Mutating a minibinder against a LytR/AlgR family response regulator

The target is a LytR/AlgR family response regulator transcription factor from Enterococcaceae.

Target sequence: MTNDRGNQKNLFKLKDGDTVRSIDTEDIIFFESSVASHKIILHLENGEIEFYGALKEIEEQCKSFYRCHKSYLINRNHISKIIKSERTVEMSNGETCLVSVRAMKNL

Starting binder: SAGTDAELMNKLMEKIDIIDDDDADEEQLEKAMAQLDKMRQKRIKSKRIRIKLRLVMRLIRKALARRSQ

Computed backbone of the complex, before any changes:
Amino acid sequence: MTNDRGNQKNLFKLKDGDTVRSIDTEDIIFFESSVASHKIILHLENGEIEFYGALKEIEEQCKSFYRCHKSYLINRNHISKIIKSERTVEMSNGETCLVSVRAMKNL
Amino acid sequence: SAGTDAELMNKLMEKIDIIDDDDADEEQLEKAMAQLDKMRQKRIKSKRIRIKLRLVMRLIRKALARRSQ
Repeated sequence: MTNDRGNQKNLFKLKDGDTVRSIDTEDIIFFESSVASHKIILHLENGEIEFYGALKEIEEQCKSFYRCHKSYLINRNHISKIIKSERTVEMSNGETCLVSVRAMKNL
Repeated sequence: SAGTDAELMNKLMEKIDIIDDDDADEEQLEKAMAQLDKMRQKRIKSKRIRIKLRLVMRLIRKALARRSQ
């Protein structure tokens, strides 16, 4: 029997002001570092959420996501296109993420 | 033309390589930024190139911030 962490195991929690929001990780397309210090942008099909965080910590929480670049942590299940010659991936929401030379090896 | 776009993309990817290596010093990063700003002034029509250019310039700004402090 799997433990009942299935709901929490599939949920990502973030602080939005004085509330905690829980988001199904299968709905998360990718995380990206913000230009704003210590902030991360979470990308969904129909929106974005900016919150305080660090990609390294999120990567350890969400082991199924792939750190394709120092600024991007992507959900592999949401990759629509890999463009090797440009070292980019297009995600299911139409957004583009950069891919480092080393990260191209595991795509 | 497609050839010109290919040359621009290759130059942008070379700048990404320099930034990602972490070996570039502040002078190299400032030179790269000046070259990218000159490219931006040429009114590039390709949306793909403009998006990539913006992403690369943003990466250089982050790298310069890390080196100065």

All structures and changes in binding described here come from computation, not measurement.

The first mutant is Lys52Leu, in the binder's third helix. Lys52 hydrogen bonds to the backbone of the target's Glu86 and lies against Thr88 and Leu98. Predicted binding is improved. Leu52 rests on Glu86, and the binder's Arg48 gains packing on Glu86 and a hydrogen bond to Thr96, so the shorter, neutral side chain may let the arginine settle in. This mutant becomes the baseline.

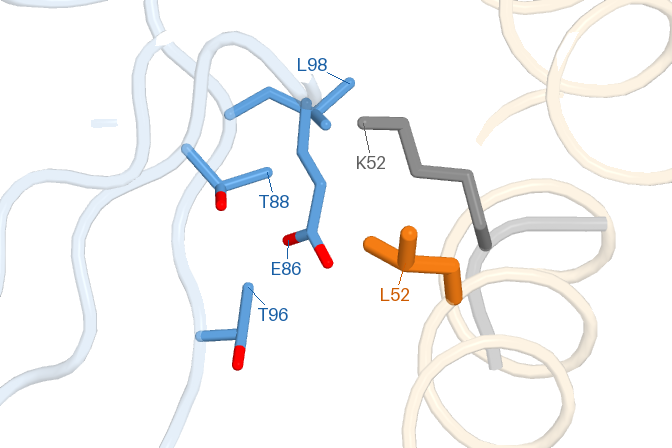
Lys52Leu beside target Glu86, Thr88, Thr96 and Leu98, with the old side chain gray, the new one orange and target residues blue. Only one of the repeated predictions is pictured each time, with dashes for its possible hydrogen bonds; a bond that most other predictions lack is treated as absent in the text.

Ile16Glu/Ile19Ala changes the first helix, where Ile16 touches target Leu98 and the backbone of Ile19 hydrogen bonds to target Lys70. Predicted binding is much weaker, and the binder cannot be placed reliably. A charge beside the nonpolar Leu98 is a plausible cause, though the mutations are not separated.

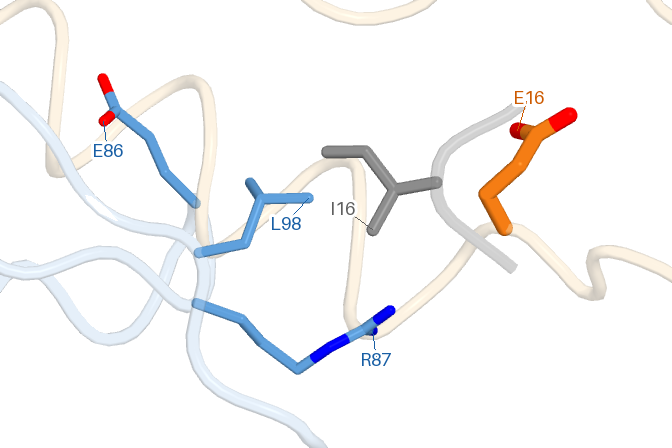
Ile16Glu overlaid on the baseline pose, near target Glu86, Arg87 and Leu98.

Arg48Gly removes a third-helix side chain that forms a salt bridge with target Glu86 and hydrogen bonds to Thr88 and Thr96. The predicted effect is strongly negative, with no dependable binding mode. Glycine can make none of these side-chain contacts and may also loosen the helix.

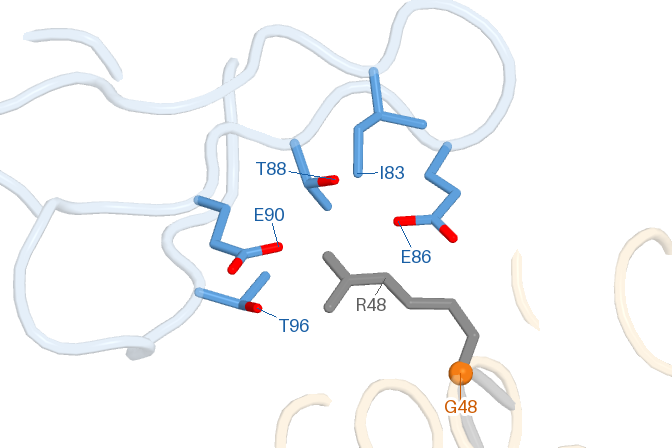
Arg48Gly overlaid on the baseline pose, near target Glu86, Thr88, Glu90 and Thr96.

In Asp17Ser/Leu52Met, the original aspartate pairs with target Arg87 from the first helix, and the leucine rests on target Glu86. Predicted affinity is far lower, and the complex is poorly defined. Serine cannot supply the charge for the salt bridge, but the methionine may share the blame.

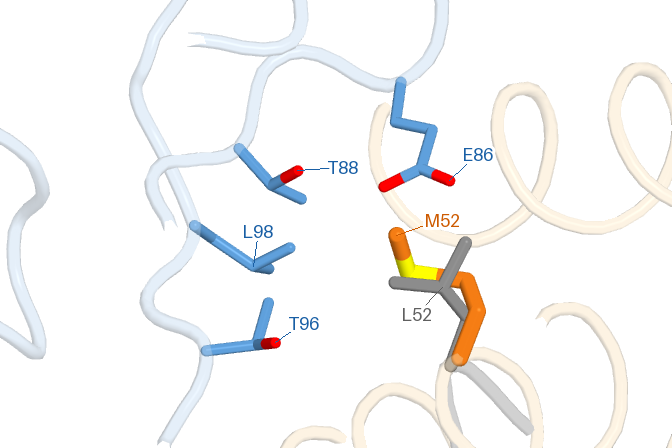
Leu52Met overlaid on the baseline pose, near target Glu86, Thr88, Thr96 and Leu98.

Lys62Phe sits late in the third helix. Lys62 pairs with target Glu32, hydrogen bonds to the Ser33 backbone and lies along Ser33, Ser34 and Val35. The mutation is predicted to diminish binding greatly, leaving no credible pose. The polar contacts are necessarily lost, and a rigid ring may be too bulky for this spot.

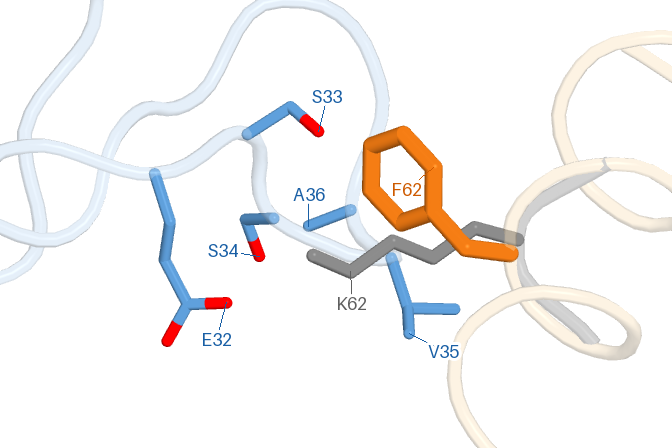
Lys62Phe overlaid on the baseline pose, near target Glu32, Ser33, Ser34 and Val35.

Asp22Glu/Leu59Ile alters a loop aspartate that pairs with target Lys70 and a third-helix leucine that touches target Tyr72 and Leu98. Predicted binding is reduced. Ile59 keeps the same partners, while Glu22 makes no lasting contact. The longer acid may be poorly placed for Lys70, although a cost from isoleucine cannot be excluded.

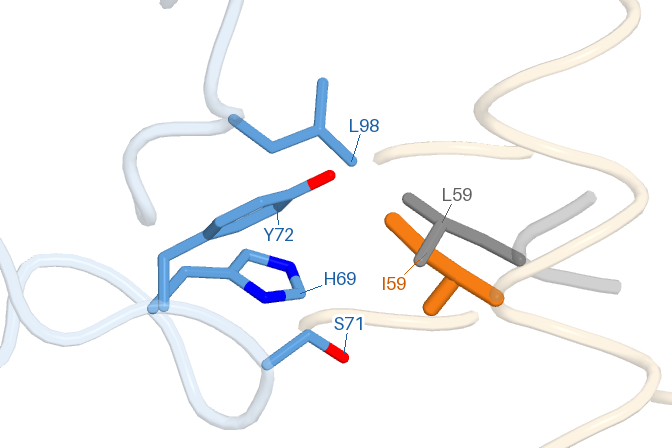
Leu59Ile with target His69, Ser71, Tyr72 and Leu98.

Met9Arg/Asp20Glu changes two first-helix residues: Met9 leans on target Glu86, and Asp20 hydrogen bonds to target His69. Predicted binding is stronger. Arg9 lies against Ser85 and Glu86 and hydrogen bonds to the Ser85 backbone, while Glu20 keeps the His69 bond and reaches Ser100. Elsewhere, binder Met13, Ile51 and Leu59 gain contact with target Ser85, Thr96 and His69, respectively, while Ile16 and Leu59 leave Leu98 and Arg48 loses its packing on Glu86. Longer polar side chains may suit these sites, and both join the baseline.

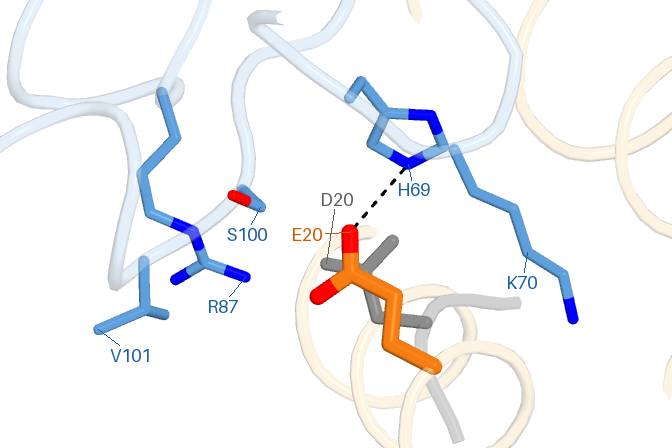
Asp20Glu with target His69, Lys70, Arg87 and Ser100.

Asp17Glu/Glu20Asp lengthens the acid paired with target Arg87 and shortens the one touching His69 and Ser100. Here predicted affinity is much lower. Asp20 still bonds to His69, but Glu17 has no stable partner, and binder Arg9 loses its Ser85 hydrogen bond and Glu86 packing. New binder contacts with Leu98 and Tyr72 do not compensate. Side-chain length appears to matter even when charge is preserved.

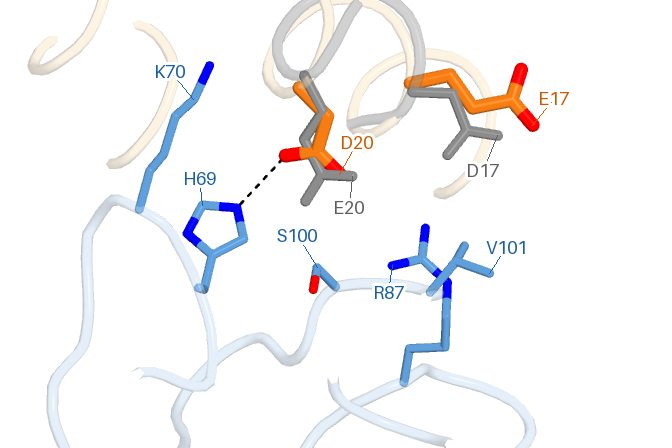
Glu20Asp and Asp17Glu with target His69, Lys70, Arg87 and Ser100.

Asp17Pro changes the partner of target Arg87 on its own. Predicted binding is sharply reduced, and no convincing complex forms. Proline removes the charge and probably distorts the first helix too.

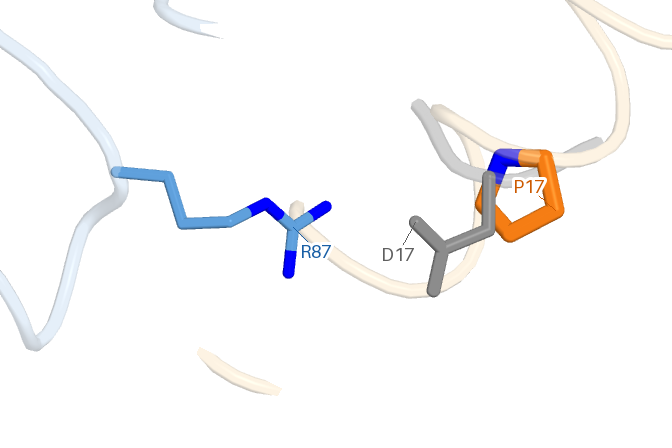
Asp17Pro overlaid on the baseline pose, near target Arg87.

Met13Leu/Ile19Ala replaces a first-helix methionine spanning target Ser85, Glu86 and Arg87, and an isoleucine that now has no persistent target contact. The pair is predicted to boost binding. Leu13 sits against Arg87 and hydrogen bonds to it through its own backbone, while Ala19 stays clear of the target. Binder Leu59 regains Leu98, and binder Arg66 is no longer close to the similarly charged target Lys70. Leucine may seat the helix better, though neither mutation is isolated. Both are carried forward.

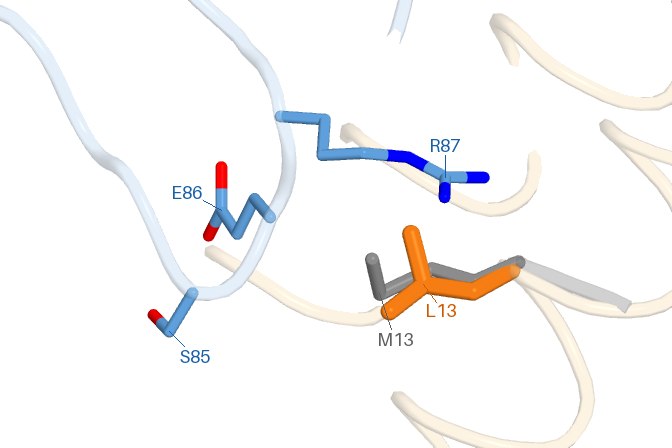
Met13Leu with target Ser85, Glu86 and Arg87.

Arg58Gln/Ala65Ser lies in the third helix, where Arg58 pairs with target Glu32 and Ala65 grazes Val35. Predicted binding is essentially unchanged. Gln58 only brushes Val35, Ser65 hydrogen bonds to the Val35 backbone, and binder Arg66 again approaches target Lys70. The new bond may offset the lost salt bridge, or neither may matter much. The baseline stays as it is.

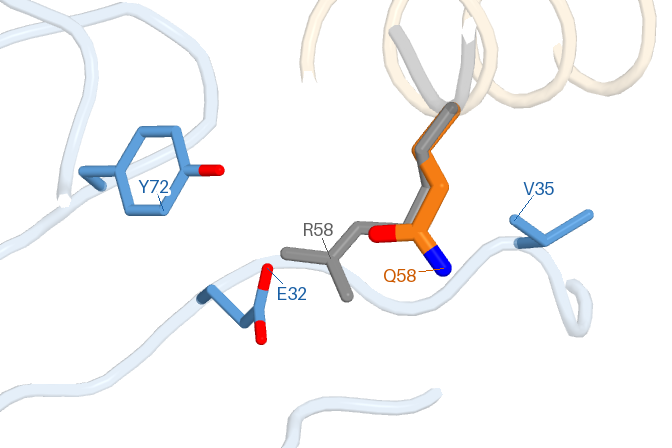
Arg58Gln with target Glu32, Val35 and Tyr72.

Leu13Val/Arg48Glu replaces the leucine on target Arg87 and the arginine that now pairs with target Glu86 and Glu90. The predicted effect is heavily negative, and the binder's position becomes uncertain. Glutamate at 48 is likely repelled by those acids, and valine, shorter and less suited to helices, may add to the loss.

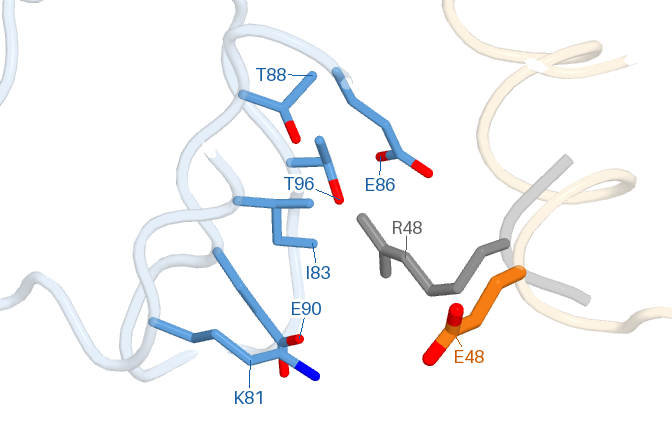
Arg48Glu overlaid on the baseline pose, near target Glu86, Thr88, Glu90 and Thr96.

Asp25Thr/Lys62Ile combines a loop residue lacking regular target contact with the lysine that engages target Glu32, Ser33, Ser34 and Val35. Predicted affinity is higher. Thr25 remains away from the interface, and Ile62 fits against Ser33, Ser34 and Val35. Binder Arg58 gains packing on Glu32 and takes over the hydrogen bond to the Ser33 backbone. The lysine's charge therefore seems dispensable, and the earlier phenylalanine result may reflect shape, although the baseline differed and Thr25 could contribute. This is the new baseline.

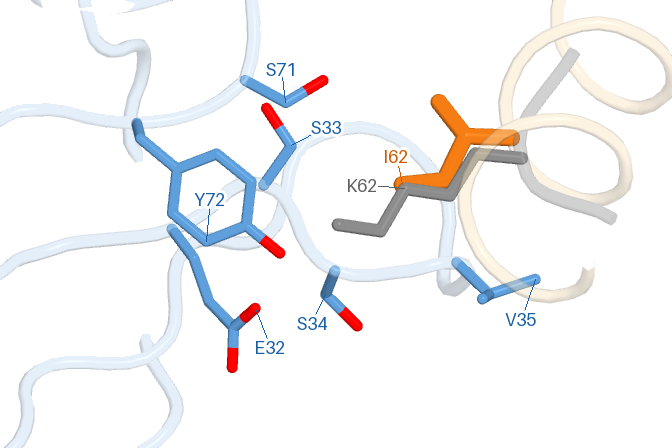
Lys62Ile with target Glu32, Ser33, Ser34 and Val35.

In Glu20Met/Arg48Gly, the original glutamate hydrogen bonds to target His69 and, through its backbone, to Lys70, while the arginine holds Glu86 and Thr96. Predicted binding is far weaker, with no trustworthy pose. Arg48Gly alone had a similar effect earlier, so this says little about methionine at 20.

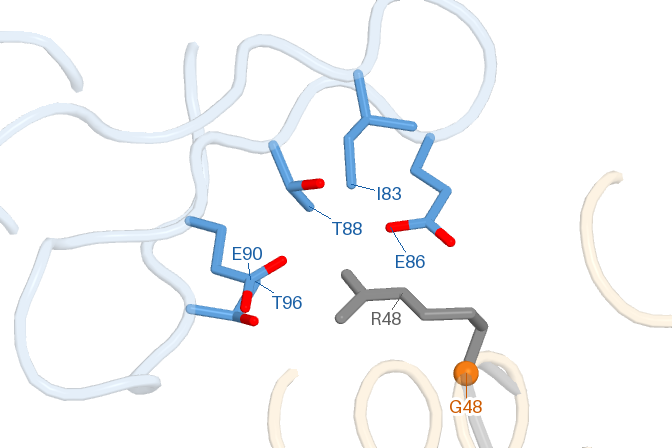
Arg48Gly overlaid on the baseline pose, near target Ile83, Glu86, Thr88, Glu90 and Thr96.

Arg9His replaces the residue that lies against target Ser85 and Glu86 and bonds to the Ser85 backbone. Predicted binding is greatly reduced. His9 keeps those contacts, and the only loss is binder Leu13's packing on Arg87, which hardly explains so large a drop. Arginine's positive charge near Glu86 may matter.

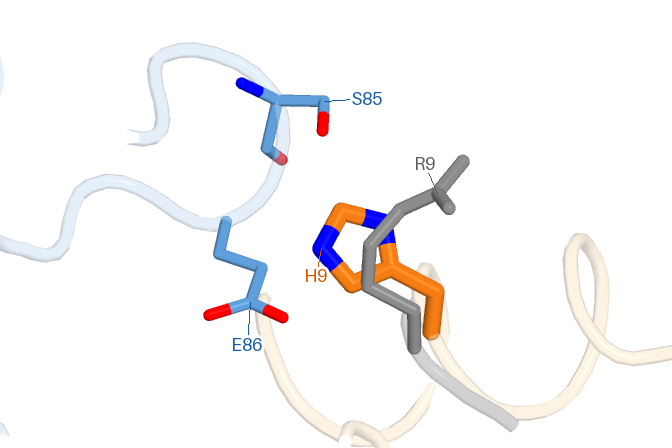
Arg9His with target Ser85 and Glu86.

Arg61Ala trims a third-helix residue that only skims target Val35. The predicted effect is about neutral. Ala61 skims Val35 too, suggesting that the long side chain adds little. The mutation is not kept.

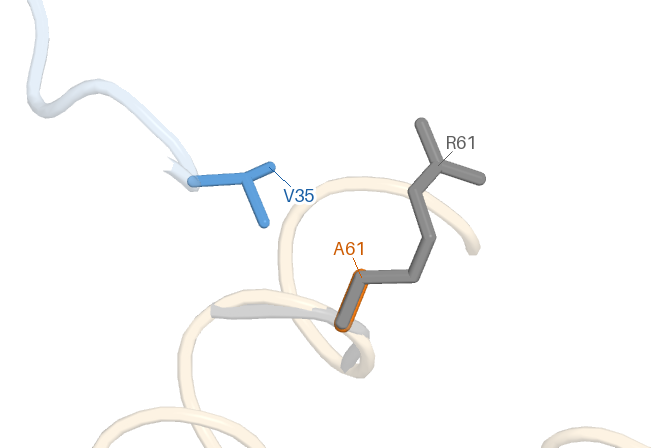
Arg61Ala with target Val35.

The best design overall carries Met9Arg/Met13Leu/Ile19Ala/Asp20Glu/Asp25Thr/Lys52Leu/Lys62Ile. Its predicted binding is much stronger than that of the starting binder, and its interface is modelled with confidence.

Final binder: SAGTDAELRNKLLEKIDIAEDDDATEEQLEKAMAQLDKMRQKRIKSKRIRILLRLVMRLIRIALARRSQ

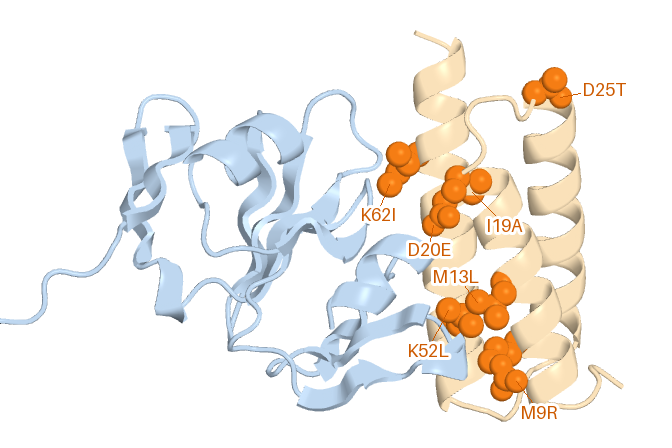
The final complex, with the target pale blue, the binder pale orange and side chains that differ from the start as orange spheres.

The predictions favor a binder that complements the charges around target Glu86 and Arg87. That means arginine at binder position 48 for Glu86 and Thr96, arginine at 9 for Ser85 and Glu86, and aspartate at 17 for Arg87, with leucine at 13 alongside. Target His69 and Lys70 are suited by glutamate at 20 and aspartate at 22. On the third helix, the favored design puts aliphatic side chains at 51, 55 and 59 over target Thr96, Leu98 and His69, leucine in place of lysine at 52, and isoleucine at 62 against Ser33 to Val35. Arg58 pairs with target Glu32 but appeared replaceable before Ile62 arrived, and position 61 tolerates alanine.

The predictions argue most directly against glycine at 48, proline at 17, histidine at 9 and phenylalanine at 62. Paired mutations also caution against an acid at 16 or 48, serine at 17, and changing the length of the acids at 17, 20 and 22.